An aspartate near the N-terminus puts a negative charge beside the leucines and isoleucines of this mostly helical site. The target is the molecular chaperone TorD from Natranaerobius trueperi, and the binder is a nanobody, numbered sequentially rather than by an antibody scheme. All structures and outcomes here are model predictions, not measurements.

Target sequence: MISDIRILNYQLLSSLFYDVPNELQLKDYLLITKRLSEICDKDTRNELHFLNNRIESVLDKDLNQIAVEYSKLFLLPNGVVPYASCYLDGKKLLKQESWEQVKDFYMKLGWKIDEDENYLADHISVELAFMAKLVEECDKKVQNQFFNSFLITWLPSLFQDIKNKEISYFYYAVACFGDAFIKKEQNRIWDGGVKNG

Starting nanobody: EVQLQESGGGLVQAGGSLRLSCAASGSISSMNTLGWYRQAPGKQREVVAVIPTNRLSVYVDSVKGRFTISRDNAKNTVYLQMNSLKPEDTAVYYCNVAKGLLGKNQEWGKGTLVTVSS

Predicted structure:
Amino acid sequence: MISDIRILNYQLLSSLFYDVPNELQLKDYLLITKRLSEICDKDTRNELHFLNNRIESVLDKDLNQIAVEYSKLFLLPNGVVPYASCYLDGKKLLKQESWEQVKDFYMKLGWKIDEDENYLADHISVELAFMAKLVEECDKKVQNQFFNSFLITWLPSLFQDIKNKEISYFYYAVACFGDAFIKKEQNRIWDGGVKNG
Amino acid sequence: EVQLQESGGGLVQAGGSLRLSCAASGSISSMNTLGWYRQAPGKQREVVAVIPTNRLSVYVDSVKGRFTISRDNAKNTVYLQMNSLKPEDTAVYYCNVAKGLLGKNQEWGKGTLVTVSS
Repeated sequence: MISDIRILNYQLLSSLFYDVPNELQLKDYLLITKRLSEICDKDTRNELHFLNNRIESVLDKDLNQIAVEYSKLFLLPNGVVPYASCYLDGKKLLKQESWEQVKDFYMKLGWKIDEDENYLADHISVELAFMAKLVEECDKKVQNQFFNSFLITWLPSLFQDIKNKEISYFYYAVACFGDAFIKKEQNRIWDGGVKNG
Repeated sequence: EVQLQESGGGLVQAGGSLRLSCAASGSISSMNTLGWYRQAPGKQREVVAVIPTNRLSVYVDSVKGRFTISRDNAKNTVYLQMNSLKPEDTAVYYCNVAKGLLGKNQEWGKGTLVTVSS
């Protein structure tokens, strides 16, 4: 059960960043966020309720607004670039050392990104989907290594940048949820180091 | 590429039960999200139930407690057990298989009609 909860949170966050959600996806997210809010910790639950309210608002009012927001945040100039190399490498360019390092991590585990994947290996959606796979298939040592090396290093900064953008409405709530969940995951790793007491 | 075939639809009186099946032509795994969706006449397609992981299922409020989604990965099949059917459950029911949550690389069935008469 707890691994399924973690997998679902990583998959949800990955999916939210993969592409602009359509109406059917938003309705799925509504059900999923309601379910997760029943079973997650208090801090994650509060942000899931916030995200749930934002999903309801978008569904009730204007679906085109979320497409405009997504485009201004992630596709057009002056937005947020959701790639690790743009946060961790000094030049803020794609395909830098951080991208090479995460690709190498995937390869050492025998994992290959699908040939039809539109994003580079260090895109937030790709890294989060891979983390979900690690939770499903690998021991906690591998999970913790990936989290510490490739997620916590830049995701808090990305989420803060999203919150700071004036256009950010739906993705403000997504970033708040992301912050809470990533913090919970960081604490799980810390507690896991002393857990046998 | 996975192809999906729904079966088990038909006409049933209110209060009755039906079991929908969706057979996949290829392998499905724990990393696939499986779902049942429905489209009533004049309405948009809506989610009924999804299994985003092996053991977590979620339902729209209107069917919670009455419908049960399940998966059999060995048979590459997803099921929807529908009990205490109501006329408002009348719709074409569609099966969906996705990599991750509904998005890239999803496959839809052709649908099966469920009609619930009063």

## Mutant 1: p.Thr53Val

With p.Thr53Val in CDR2, the design ranks about the same, and the starting sequence stays. Threonine lies against target Asp4 and Ile7, whereas valine, similarly shaped but without a hydroxyl, keeps only Ile7. New polar links to target Asp4 and Glu117 may offset CDR1's lost contacts with Ala132 and Glu136.

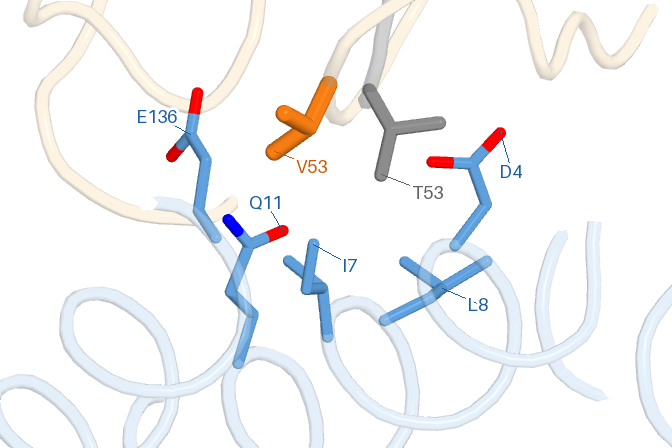
Position 53 in p.Thr53Val near target Asp4 and Ile7, with the old side chain gray, the new one orange and target residues blue. Only one of the repeated predictions is pictured each time, with dashes for its possible hydrogen bonds; only those that persist from model to model count as bonds in the text.

## Mutant 2: p.Val58Ala

The CDR2 mutation p.Val58Ala ranks better and is carried forward. Alanine still touches target Leu31 and Arg35, and binder Ser57 gains a backbone hydrogen bond to that arginine. The smaller side chain probably lets the strand settle closer.

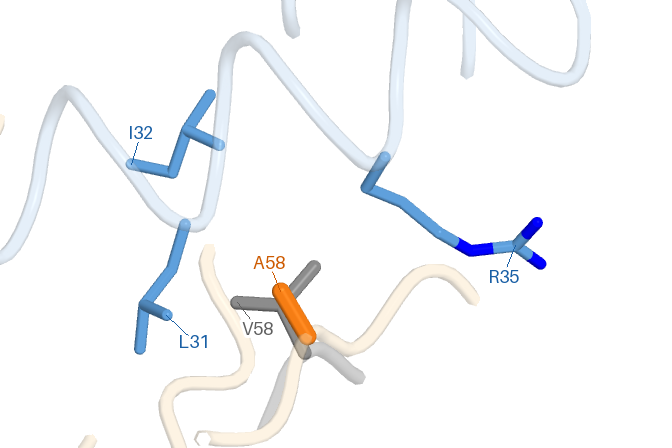
p.Val58Ala beside target Leu31, Ile32 and Arg35.

## Mutant 3: p.Thr53Ile and p.Asn54Tyr

Together, p.Thr53Ile and p.Asn54Tyr are inferior by the score to the best design so far. Threonine here touches target Asp4, and isoleucine adds Ile7. Asparagine grazes target Glu136, while tyrosine finds no lasting partner. This mutant alone cannot assign the loss to either mutation.

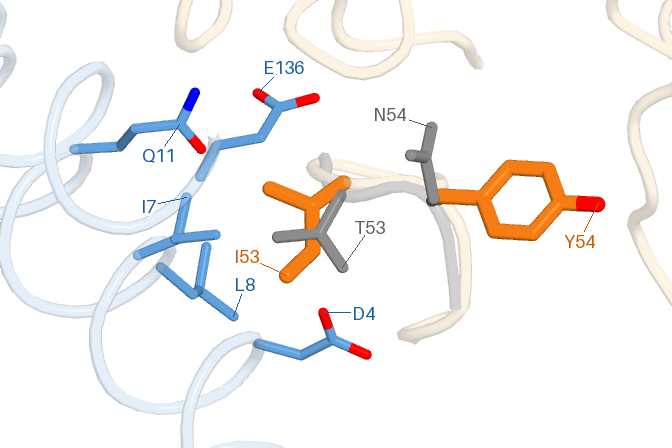
p.Thr53Ile and p.Asn54Tyr with target Asp4, Ile7 and Glu136.

## Mutant 4: p.Tyr59Ser and p.Gly103Ile

Pairing p.Tyr59Ser in CDR2 with p.Gly103Ile in CDR3 makes the design far less likely to bind, by the model. Either residue at 59 only brushes target Leu31, and isoleucine loses glycine's faint contact with Gln25. Elsewhere some contacts form, but binder Leu56 leaves target Ile5 and binder Lys104 leaves Tyr18. Either mutation might disturb loop shape.

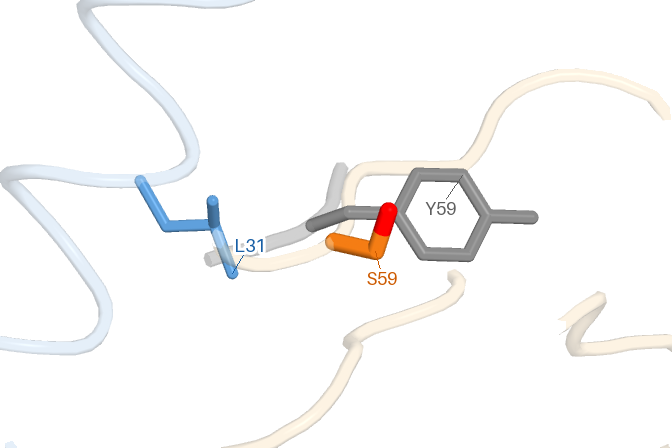
p.Tyr59Ser near target Leu31.

## Mutant 5: p.Pro52Thr

The mutant with p.Pro52Thr ranks far worse. Proline rests on target Leu8, but threonine hardly reaches it or Asp4. Binder Asn54 takes over from Thr53 against target Asp4, and binder Leu56 loses Met1. The rigid, nonpolar ring probably both covers the leucine and shapes CDR2.

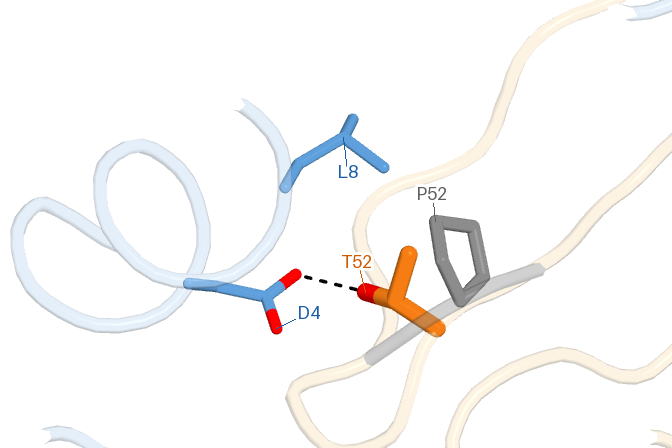
p.Pro52Thr near target Asp4 and Leu8, with the old binder laid onto the new pose.

## Mutant 6: p.Thr53Ile

Alone, p.Thr53Ile leaves the ranking essentially unchanged and is not kept. The side chain trades target Asp4 for Ile7 and Leu8, natural partners for a hydrocarbon, without a net benefit. This points to Tyr54, alone or in combination, as the liability in mutant 3.

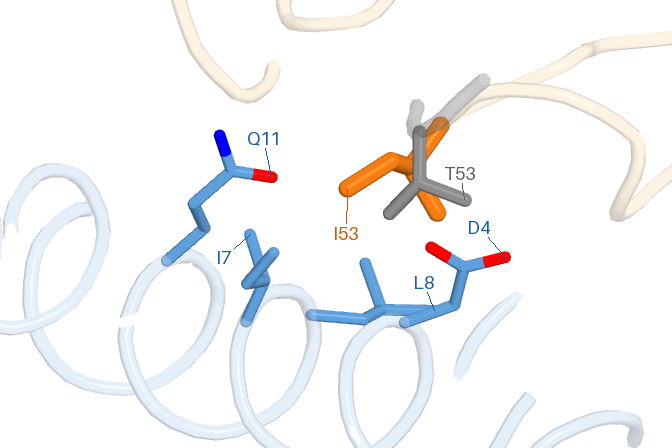
p.Thr53Ile among target Asp4, Ile7 and Leu8.

## Mutant 7: p.Leu56Trp

By the model, p.Leu56Trp in CDR2 is much less likely to bind. Leucine nestles among target Met1, Asp4, Ile5, Leu8 and Ile39. Tryptophan retains only Leu8 and reaches instead toward Ile32, Arg35 and Leu36. Although the patch is largely hydrophobic, the broad ring seems too bulky for leucine's place.

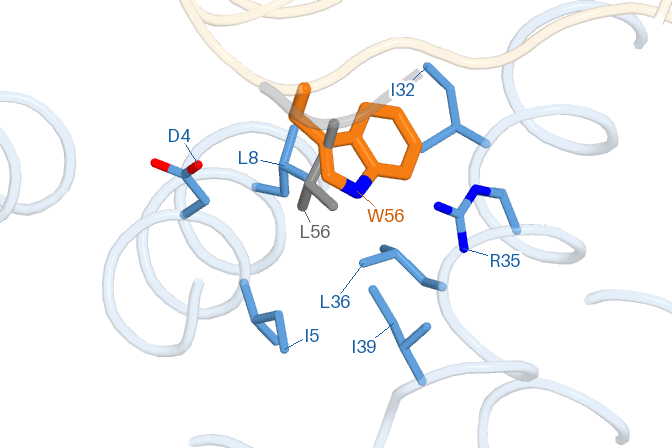
p.Leu56Trp with target Ile5, Leu8, Ile32, Arg35, Leu36 and Ile39.

## Mutant 8: p.Ser30Asn

In CDR1, p.Ser30Asn is superior by the score and joins Ala58 in the best design so far. Asparagine preserves serine's hydrogen bond to target Glu136 and also lies against that residue, plausibly thanks to its longer reach. In CDR2, Thr53 and the backbone of Arg55 gain hydrogen bonds to target Asp4.

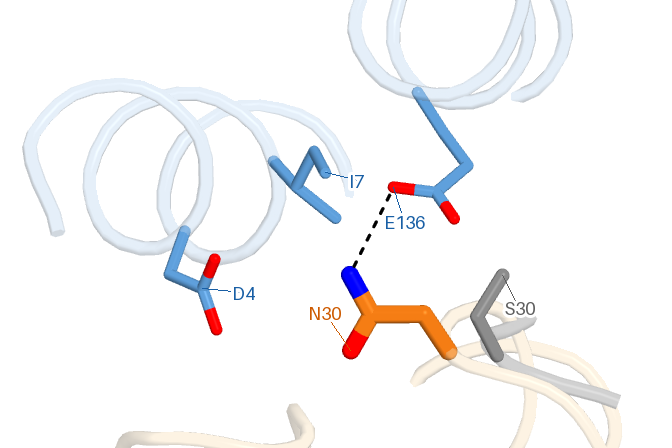
p.Ser30Asn with target Asp4, Ile7 and Glu136.

## Mutant 9: p.Asn54Gly

Removing a side chain with p.Asn54Gly ranks far worse. Both residues merely skim target Asp4, but the neighbours suffer: binder Thr53 loses its hydrogen bond to Asp4, Arg55 leaves target Met1, and Leu56 leaves Ile39. Asparagine may matter mainly by supporting the CDR2 turn.

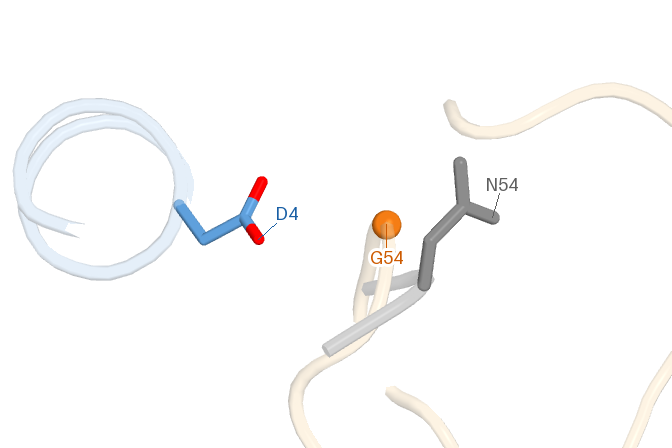
p.Asn54Gly near target Asp4.

## Mutant 10: p.Pro52Glu and p.Lys104Asn

The combination of p.Pro52Glu and p.Lys104Asn is far inferior by the score. Proline's contact with target Leu8 and lysine's with Tyr18 give way to a complex the model cannot place reliably. A charge against leucine is a plausible problem, consistent with mutant 5, but the CDR3 mutation may also contribute.

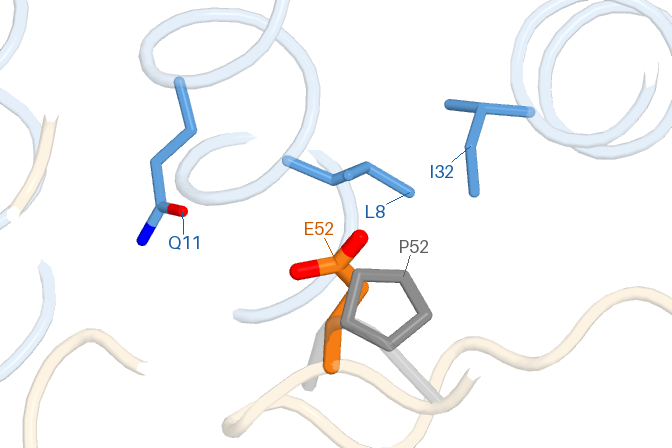
p.Pro52Glu near target Leu8, Gln11 and Ile32, with the mutant laid onto the earlier design's pose.

## Mutant 11: p.Ala58Asp

With p.Ala58Asp, binding becomes far less likely by the model, and no dependable arrangement emerges. Alanine sits against target Leu31 and Arg35. Aspartate might seem a good partner for the arginine, but the cost of burying its charge beside leucine probably dominates.

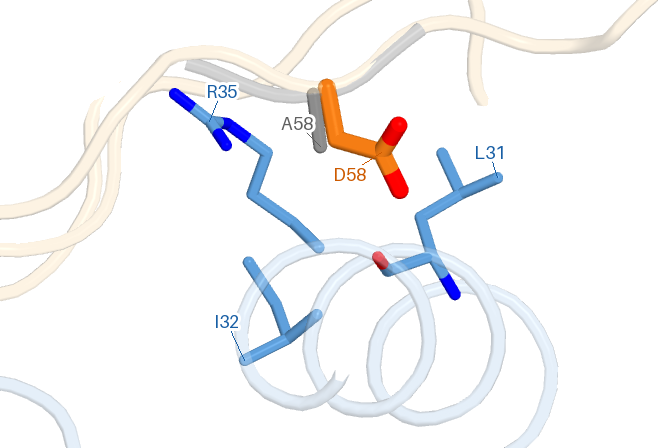
p.Ala58Asp near target Leu31, Ile32 and Arg35, with the mutant laid onto the earlier design's pose.

## Mutant 12: p.Met31Leu

The CDR1 mutation p.Met31Leu scores about level with the best design so far, which stays in place. Leucine covers target Ala132, Lys133 and Glu136 just as methionine does, so either nonpolar side chain appears adequate.

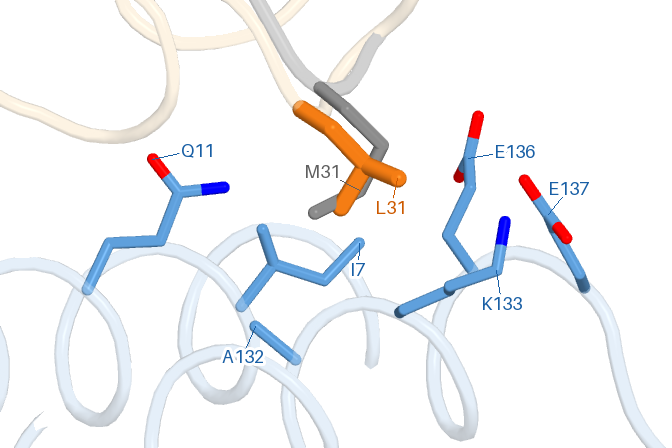
p.Met31Leu against target Ala132, Lys133 and Glu136.

## Mutant 13: p.Ala58Arg

Introducing p.Ala58Arg ranks worse. The nanobody docks differently: position 58 leaves target Leu31 and Arg35 for Gly110 and Trp111, forming a salt bridge with Glu137. As with aspartate, the original spot seems too tight and nonpolar for a charged side chain.

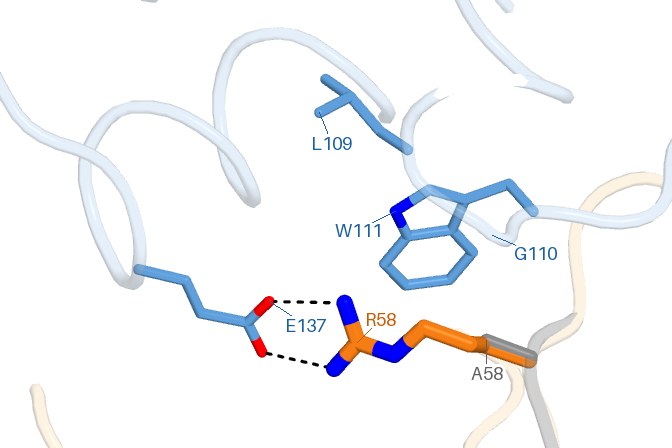
p.Ala58Arg near target Gly110, Trp111 and Glu137, with the old binder laid onto the new pose.

## Mutant 14: p.Asn54Val

The p.Asn54Val mutant is inferior by the score. Like asparagine, valine scarcely meets target Asp4. As with glycine, binder Thr53 loses its hydrogen bond to Asp4 and Arg55 leaves target Met1; binder Asn30 also sits less closely on Glu136. Since large, small and branched replacements all fare worse, asparagine probably suits the turn itself.

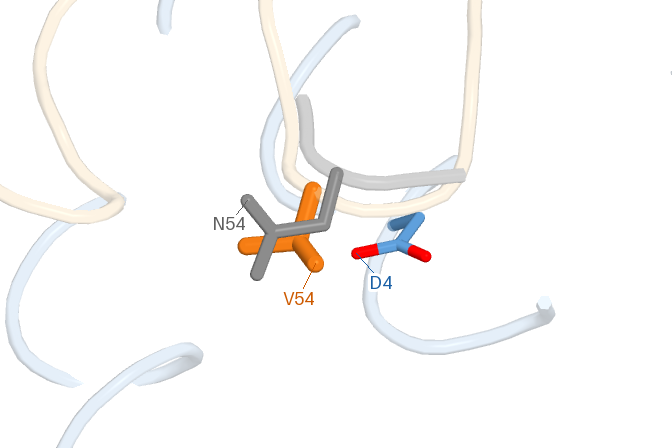
p.Asn54Val near target Asp4.

## Mutant 15: p.Met31Leu and p.Ser57Thr

Combining p.Met31Leu with p.Ser57Thr in CDR2 ranks better, and both are kept. Binder Leu31 retains methionine's contacts with target Ala132, Lys133 and Glu136, and Thr57 retains serine's backbone hydrogen bond to Arg35. The contacts therefore do not explain the gain. Because p.Met31Leu alone is neutral, threonine or the pairing is the likely source.

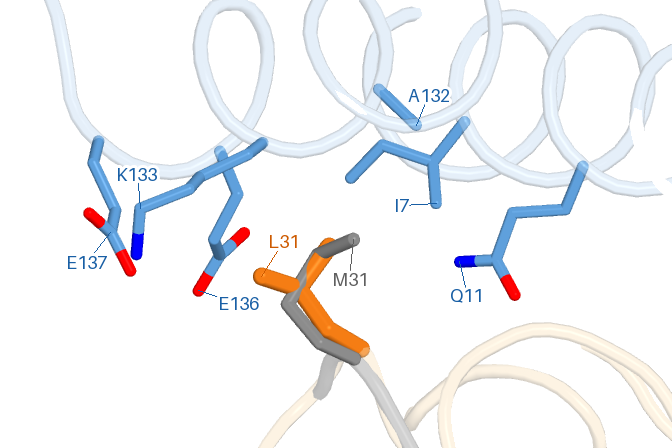
p.Met31Leu beside target Ala132, Lys133 and Glu136.

## What the target wants

The best design overall is mutant 15, carrying p.Ser30Asn, p.Met31Leu, p.Ser57Thr and p.Val58Ala. It ranks far better than the start, and its interface is predicted with confidence.

Final nanobody: EVQLQESGGGLVQAGGSLRLSCAASGSISNLNTLGWYRQAPGKQREVVAVIPTNRLTAYVDSVKGRFTISRDNAKNTVYLQMNSLKPEDTAVYYCNVAKGLLGKNQEWGKGTLVTVSS

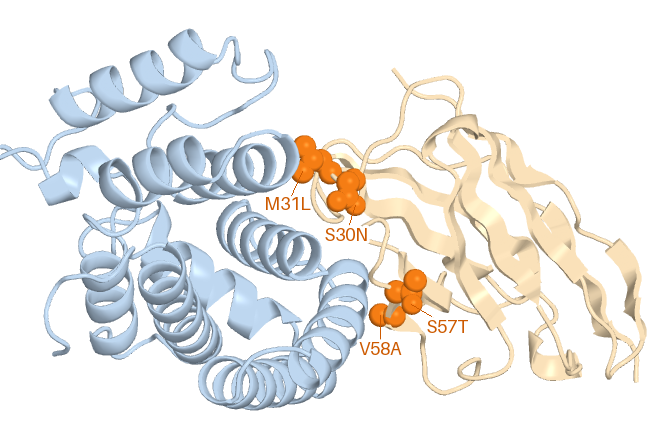
The final complex, with the target pale blue, the binder pale orange and side chains that differ from the start as orange spheres.

The predictions favor a closely fitted CDR2: proline at 52 over target Leu8, leucine at 56 among Met1, Ile5, Leu8 and Ile39, and a small, uncharged alanine at 58 against Leu31 and Arg35. Position 54 does best as asparagine despite little direct contact. Position 53 tolerates threonine, valine or isoleucine, and threonine at 57 is favored alongside leucine at 31. In CDR1, asparagine at 30 donates hydrogen bonds to target Asp4 and Glu136, while position 31 supplies nonpolar cover for Ala132 and Lys133.

The rest of the modelled interface is largely untested. Binder Leu101 meets target Leu12, Tyr29 and Ile32, binder Lys99 and Lys104 pair with Asp114 and Glu117, and framework Tyr37, Val47, Val60 and Trp108 cover the helix from Leu24 to Leu31.

The predictions argue against a charge at 58, a bulky ring at 56, replacing Pro52 or Asn54, and combining Ser59 with Ile103.